# Substitutions in an antibody Fv against a Thermosyntropha lipolytica beta-lactamase family protein

The starting design is an antibody Fv modelled against a beta-lactamase family protein from Thermosyntropha lipolytica. All structures and binding effects here come from prediction, not from laboratory measurement.

Target: MISPSENMQGIMMIGFFIRPVLPRLYTLAVLLEQAGSGRIGLDEDYVLRAEDKYVQGTRVEGSGILKGMKPGKIYSYRELAYLMITASDNVAANIILDRIGFPIVNKNMLKYYFL

Starting Fv: VH: EVQLQESGPSLVKPSQTLSLTCSVTGDIIRVLAWSWIRKFPGNKLEYMGYINVSGNTDYHPSLKSRISITRDTSKNQYYLQLNSVTTEDTATYYCASNQPTVWGAGTTVTVSS VL: DIVLTQSPATLSVTPGDSVSLSCRASQSVSIVLHWYQQKSHESPRLLIKYAAMSMSGIPSRFSGSGSGTDFTLSINSVETEDFGMYFCQQDFSFPPTFGGGTKLEIK

The two are predicted to dock like this:
């Protein structure tokens, strides 16, 4: 069975070539759908890891606060979603994408996934 | 629900070590880090440091030479040691969890000879 | 350390008034600014995270705004249970630091 992350990443890459799509809005929509179905808890905790700031050794760049935060700090998925949308936090987006089944698996995806 | 309660001496002499205990009850599985914060006379708050579930600590730079935060997970207790205290260490000491963010009731410690 | 300056130091109001509490940071903390309430003889209670994210169970009359260096906690139609101390806290740069507080008291 192909994982949801492979399907979502494929859809987002096609969207970039045909017409730009805001990946954070898709990510939020999937997160909220899974939370509504009970597959994920918005108040579920995540411990920030150093590796969350990289994909294949390439730093997750952009605006946001998590790229400068110390590993070991704790965020709920509700907080991560808030930071992803309001601070354009690409580290938060990376964490959420992994949790909902659409991990960013190579550095080429960083360029087209995060504006 | 998570509850935290501080305990220890209310009076400590200068140059001695202040030792406080934070006892945690309730839904403690979700708590991943524990902090110590103190409130000086005049309502100034100072974050002292934390310990997380992996045993990692980080301390306020001004306290780093004399502070220690440790834990005994079998007792759900978290400890503050502050060495070589002075009257400037007189404060109300709180422990707090990170998630949920809950503070204990606080314990007032006076440092005087 | 990042210094947070709260003003005014004291706000005297009548229940039903609307008030704004200010917190100003010595350097940018982005949106990583939190608000606490502490009533007499009680533990601090987290009201707002990340400048504007209201915590579960907090009355809707509390709201936060701001980013960078200038932040505001607003209380629309103050109730008698709201009197007490209010602190802002930054957690953008270690160590976290707190403002000096604003006392909200009955006029």

Numbering is sequential along each chain. VL CDR-L2 lies against the target helix carrying R78, E79, Y82 and L83, while CDR-L1 and CDR-L3 reach target loop residues I65 and M69. VH covers target strand residues D45 and I74. Salt bridges join VH D58 to target K70, VL D91 to target K73, and VL K49 to target E79.

Each variant is built on the best design so far, called the reference, and compared with it.

## VH R30H

VH R30, in CDR-H1, hydrogen bonds to the backbone of target D43. The R30H variant is predicted to bind about as well as the reference, which stays unchanged. Histidine loses that bond and only grazes target D45, so the bond appears dispensable.

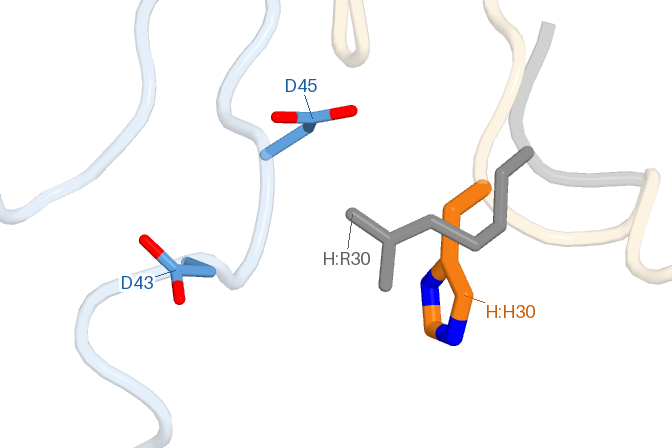
VH R30H near target D43 and D45, with the old side chain gray, the new one orange and target residues blue. These views use one predicted model apiece and draw its polar contacts as dashes; the discussion ignores those that don't recur across predictions.

## VH N52D

VH N52, in CDR-H2, has no stable contact with the target. N52D improves the predicted affinity and joins the reference. Aspartate makes no stable contact either, so direct interactions do not explain the gain.

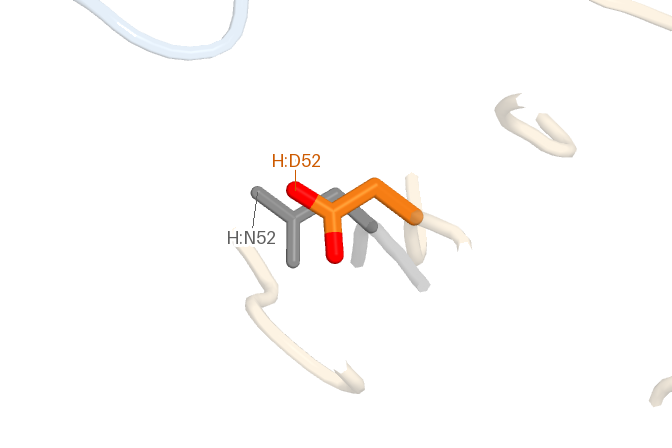
VH N52D, with no target residue close enough to draw.

## VL K49N

VL K49 is the framework residue paired with target E79. With K49N, predicted association is disfavored relative to the reference, and the model cannot place the Fv confidently. Asparagine is shorter and neutral, so loss of the salt bridge is the likely cause.

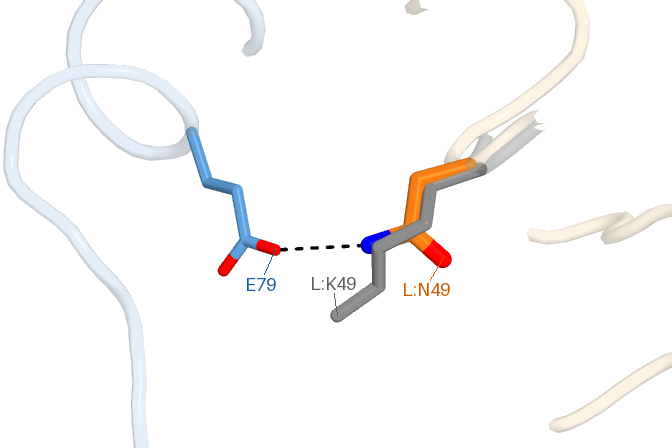
VL K49N beside target E79.

## VH R30F

This substitution replaces the arginine bonded to the target D43 backbone with a nonpolar ring. The variant is a worse predicted binder than the reference. Phenylalanine only brushes target D45, much as histidine does, so contacts do not separate them. This acidic patch may simply accept a polar ring more readily.

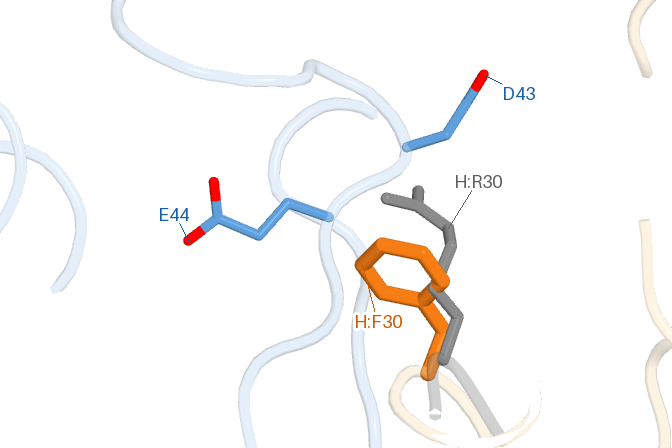
VH R30F near target D43 and E44.

## VL K49L

Leucine replaces the lysine that bridges to target E79. Predicted affinity is severely compromised, and no reliable pose emerges. Leucine can mimic the hydrocarbon stem of lysine, but it probably leaves the carboxylate without a partner.

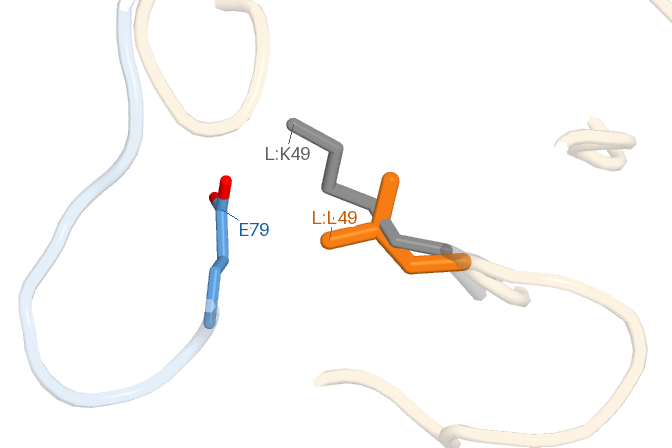
VL K49L beside target E79.

## VL M53N

In the reference, VL M53 of CDR-L2 rests against target R78, E79 and Y82. Modelled association is strongly disfavored with M53N, and the binding geometry becomes uncertain. Flexible methionine can lie along an aromatic ring and the stems of charged residues, a surface that short, polar asparagine probably covers poorly.

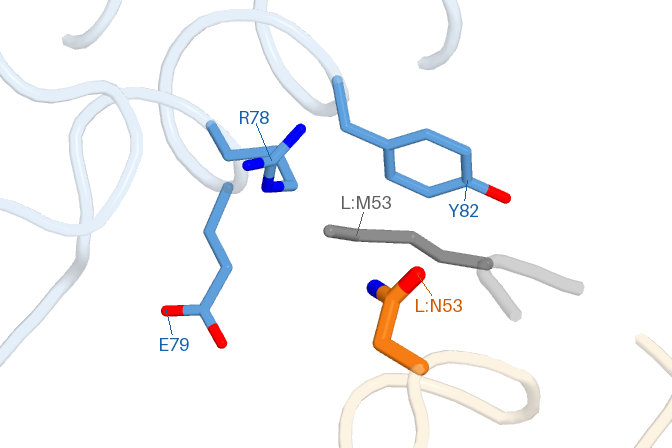
VL M53N with target R78, E79 and Y82.

## VL K49Y

Here tyrosine takes over from the lysine paired with target E79. The variant is predicted to bind far worse than the reference and has no dependable pose. Amide, aliphatic and aromatic replacements all lose ground, which points to the positive charge as the important feature.

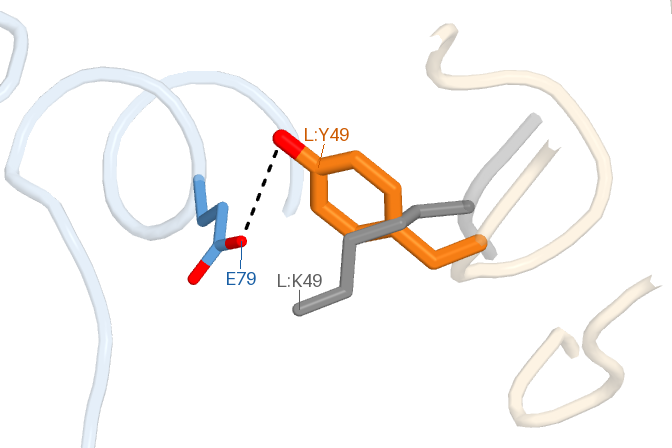
VL K49Y beside target E79.

## VL S30G

VL S30, in CDR-L1, lightly touches target I65. S30G lowers the predicted affinity. Glycine makes no lasting contact, and VL Y50 loses its packing on target E79, although VH R30 gains a salt bridge to target D45. A more flexible CDR-L1 may let the Fv shift on the helix.

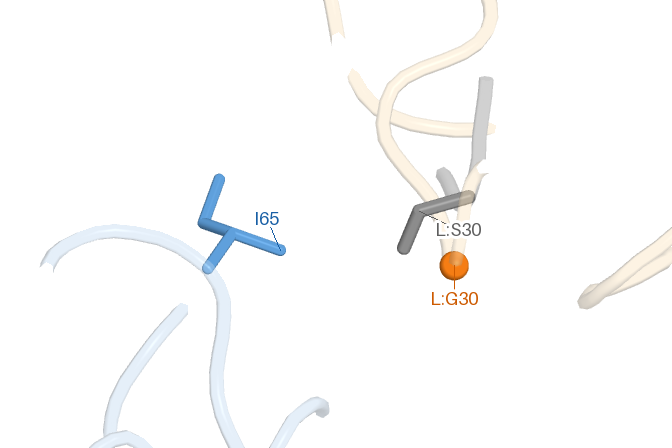
VL S30G near target I65.

## VL Y50R and VL M53V

In the reference, VL Y50 packs against target I65, E79, Y82 and L83, and VL M53 against target R78, E79 and Y82. With both substitutions, predicted association is strongly disfavored and the pose is unresolved. CDR-L2 probably loses its fit to the helix, but the two effects cannot be separated.

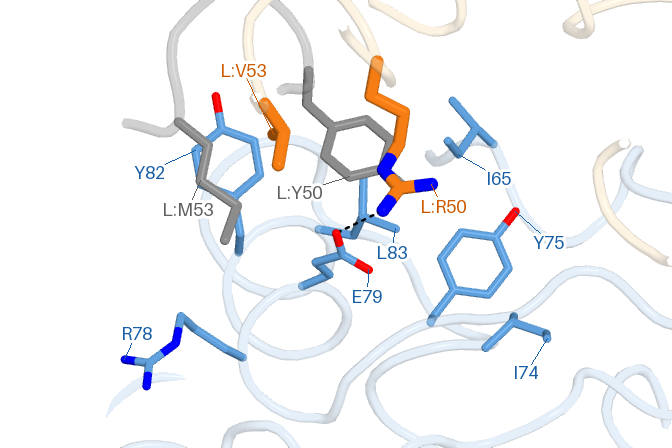
VL Y50R and M53V with target I65, I74, Y75, R78, E79, Y82 and L83.

## VH R30Y and VH A33V

VH R30 bonds to the target D43 backbone, and VH A33 just reaches target I74. This variant is a far worse predicted binder than the reference, with no trustworthy placement. Tyrosine may suit the acidic patch poorly, or valine may crowd the strand; neither is tested alone.

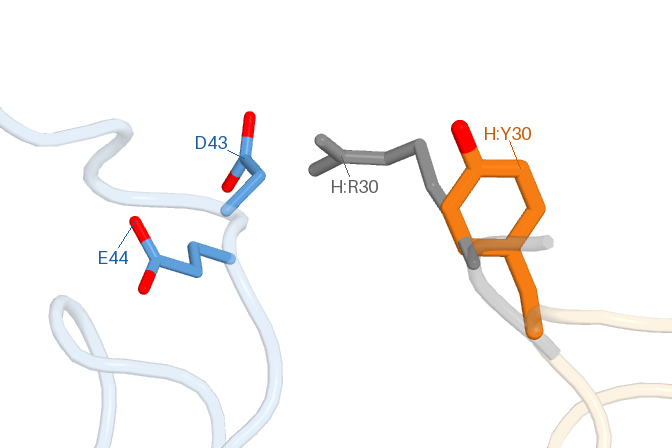
VH R30Y near target D43 and E44.

## VL I31G and VL V32P

VL I31 skims target Y82, L83, T86 and A87, while VL V32 packs on target I65. Together the substitutions sharply reduce predicted affinity, and the model settles on no clear pose. Glycine removes a hydrophobic side chain and proline restricts the backbone, so either could reshape CDR-L1.

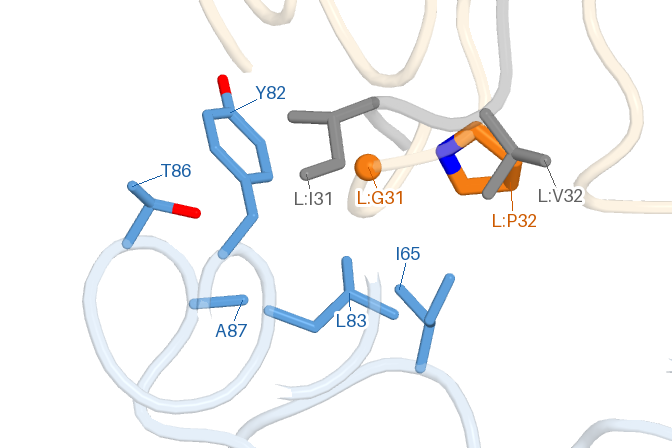
VL I31G and V32P with target I65, Y82, L83, T86 and A87.

## VH R30P and VL Y50I

These substitutions replace the VH arginine bonded to target D43 and the VL tyrosine lying on target I65, E79, Y82 and L83. Computed association is heavily disfavored, and the pose is uncertain. Isoleucine lacks the broad ring that covers the helix, though proline could also disturb CDR-H1.

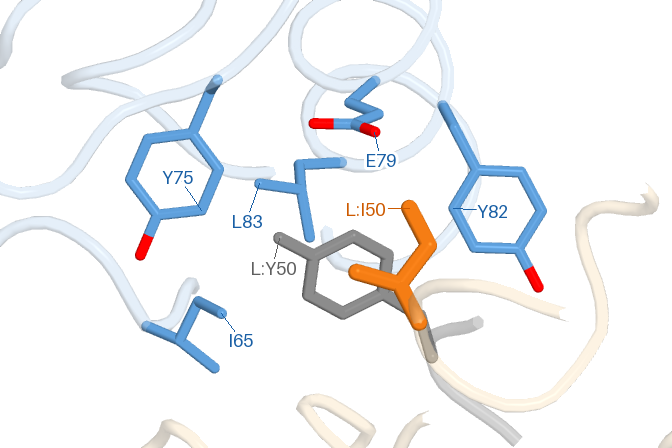
VL Y50I with target I65, Y75, E79, Y82 and L83.

## VH V31P

VH V31, in CDR-H1, makes no consistent target contact. The V31P variant is a better predicted binder and becomes the reference. Proline packs on target D45 and V47, VH R30 gains a salt bridge to target D45, and VH V53 gains packing on target V47. The rigid ring plausibly holds CDR-H1 in a shape that fits the strand.

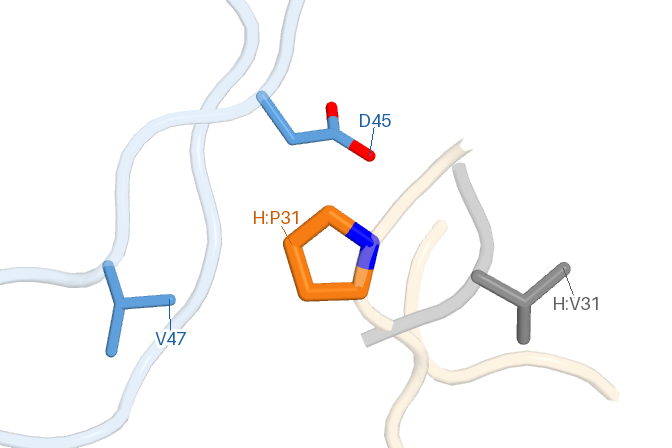
VH V31P with target D45 and V47.

## VH I29K and VL S30Q

VH I29 has no persistent target contact, and VL S30 only brushes target I65. The pair improves predicted affinity, and both are carried forward. Glutamine now packs on target I65, while lysine makes no stable contact. The longer reach of glutamine is a plausible explanation, consistent with the glycine result, but neither substitution can be credited alone.

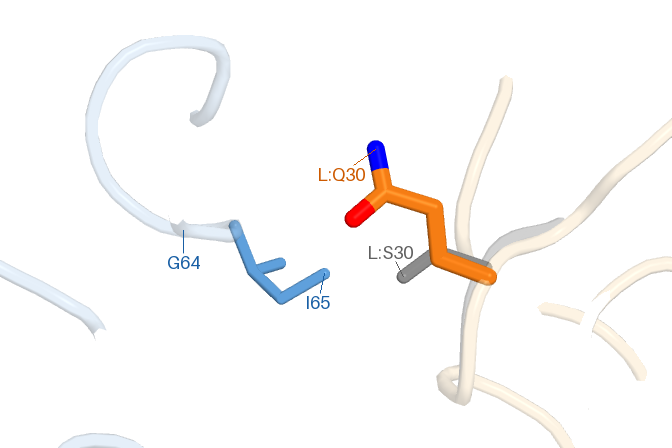
VL S30Q with target G64 and I65.

## VL Y50G

VL Y50 now packs on target E79, Y82 and L83 and forms a backbone hydrogen bond with target Y82. With Y50G, predicted association is strongly disfavored and no convincing pose remains. This substitution isolates the position, and it suggests that the tyrosine ring is central to helix recognition.

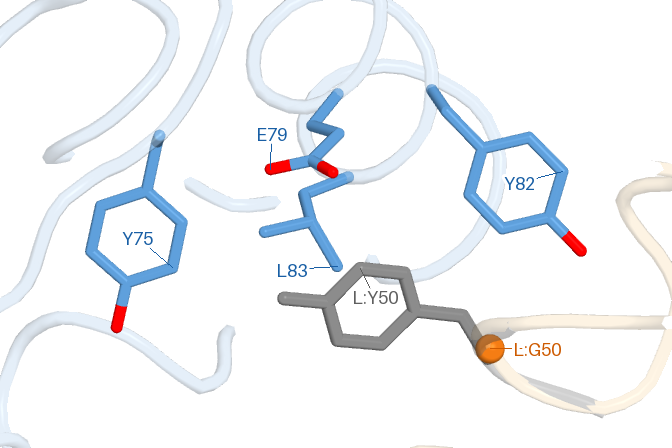
VL Y50G laid onto the earlier design's pose, with target Y75, E79, Y82 and L83.

## VH Q99Y and VL I31W

VH Q99, in CDR-H3, now grazes target K73, and VL I31 sits lightly over target Y82, L83, T86 and A87. The variant is predicted to bind far worse than the reference and cannot be placed reliably. A light contact need not mean spare room, and either large ring might crowd the interface.

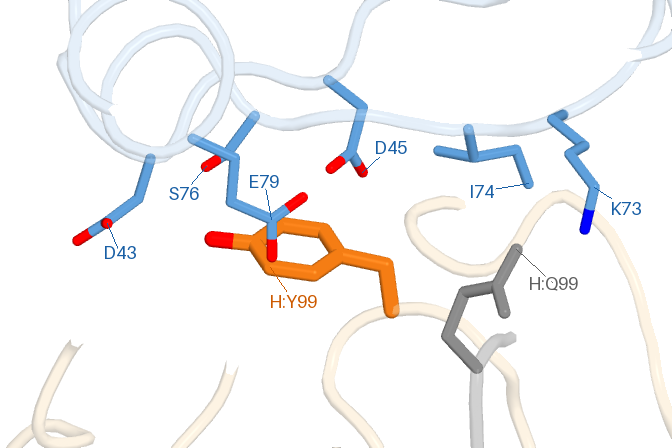
VH Q99Y laid onto the earlier design's pose, with target D43, D45, K73, I74, S76 and E79.

## VH R30Y and VL I31Q

VH R30 now bridges to target D45, while VL I31 skims target Y82, L83, T86 and A87. The two substitutions severely compromise predicted affinity. Tyrosine packs on target G41 and E44, glutamine hydrogen bonds to target T86, and VL F92 gains packing on target M69.

However, the salt bridge is gone, VH P31 leaves target D45 and V47, and VH V53 leaves target I74. The new contacts apparently cannot offset the lost grip on the strands, although which substitution is responsible remains open.

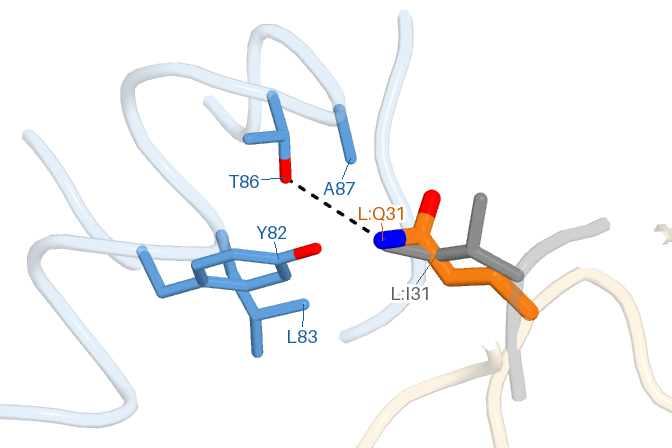
VL I31Q with target Y82, L83, T86 and A87.

## The best design and what the target favors

The best design carries VH I29K, V31P and N52D together with VL S30Q. It is predicted to bind far better than the start, with a confidently modelled interface.

Final Fv: VH: EVQLQESGPSLVKPSQTLSLTCSVTGDIKRPLAWSWIRKFPGNKLEYMGYIDVSGNTDYHPSLKSRISITRDTSKNQYYLQLNSVTTEDTATYYCASNQPTVWGAGTTVTVSS VL: DIVLTQSPATLSVTPGDSVSLSCRASQSVQIVLHWYQQKSHESPRLLIKYAAMSMSGIPSRFSGSGSGTDFTLSINSVETEDFGMYFCQQDFSFPPTFGGGTKLEIK

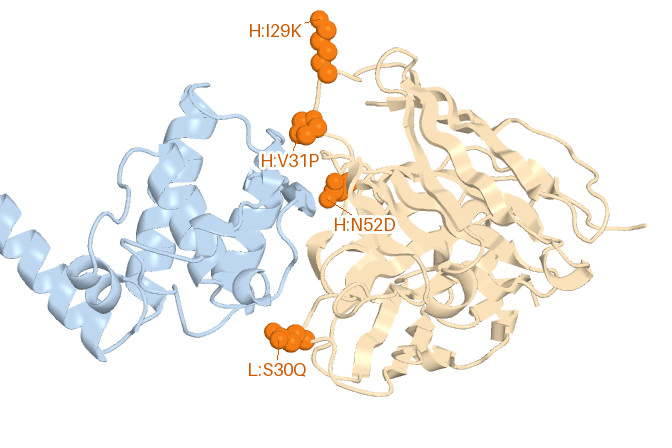
The final complex, with the target pale blue, the binder pale orange and side chains that differ from the start as orange spheres.

On the target helix, the predictions favor a positive charge at VL 49 for E79, tyrosine at VL 50 across E79, Y82 and L83, and a long, nonpolar side chain at VL 53 along R78 and Y82. Target I65 is covered by VL V32 and Q30, where a side chain with some reach appears preferable to glycine.

On the target strands, they favor proline at VH 31 against D45 and V47, supported by hydrophobic VH V53 on V47 and I74. Arginine at VH 30 pairs with target D45, although histidine is tolerated in the starting design. The salt bridges from VH D58 to target K70 and VL D91 to target K73 are present in the final model but are never tested. Aspartate at VH 52 helps for reasons the contacts do not show, and VH K29 is supported only alongside VL Q30.

The predictions argue against neutralizing VL K49, stripping the ring from VL Y50, making VL M53 short and polar, or putting phenylalanine at VH 30. They also suggest caution with tyrosine at VH 30 and any replacement of VL I31, though those changes are only seen in combinations.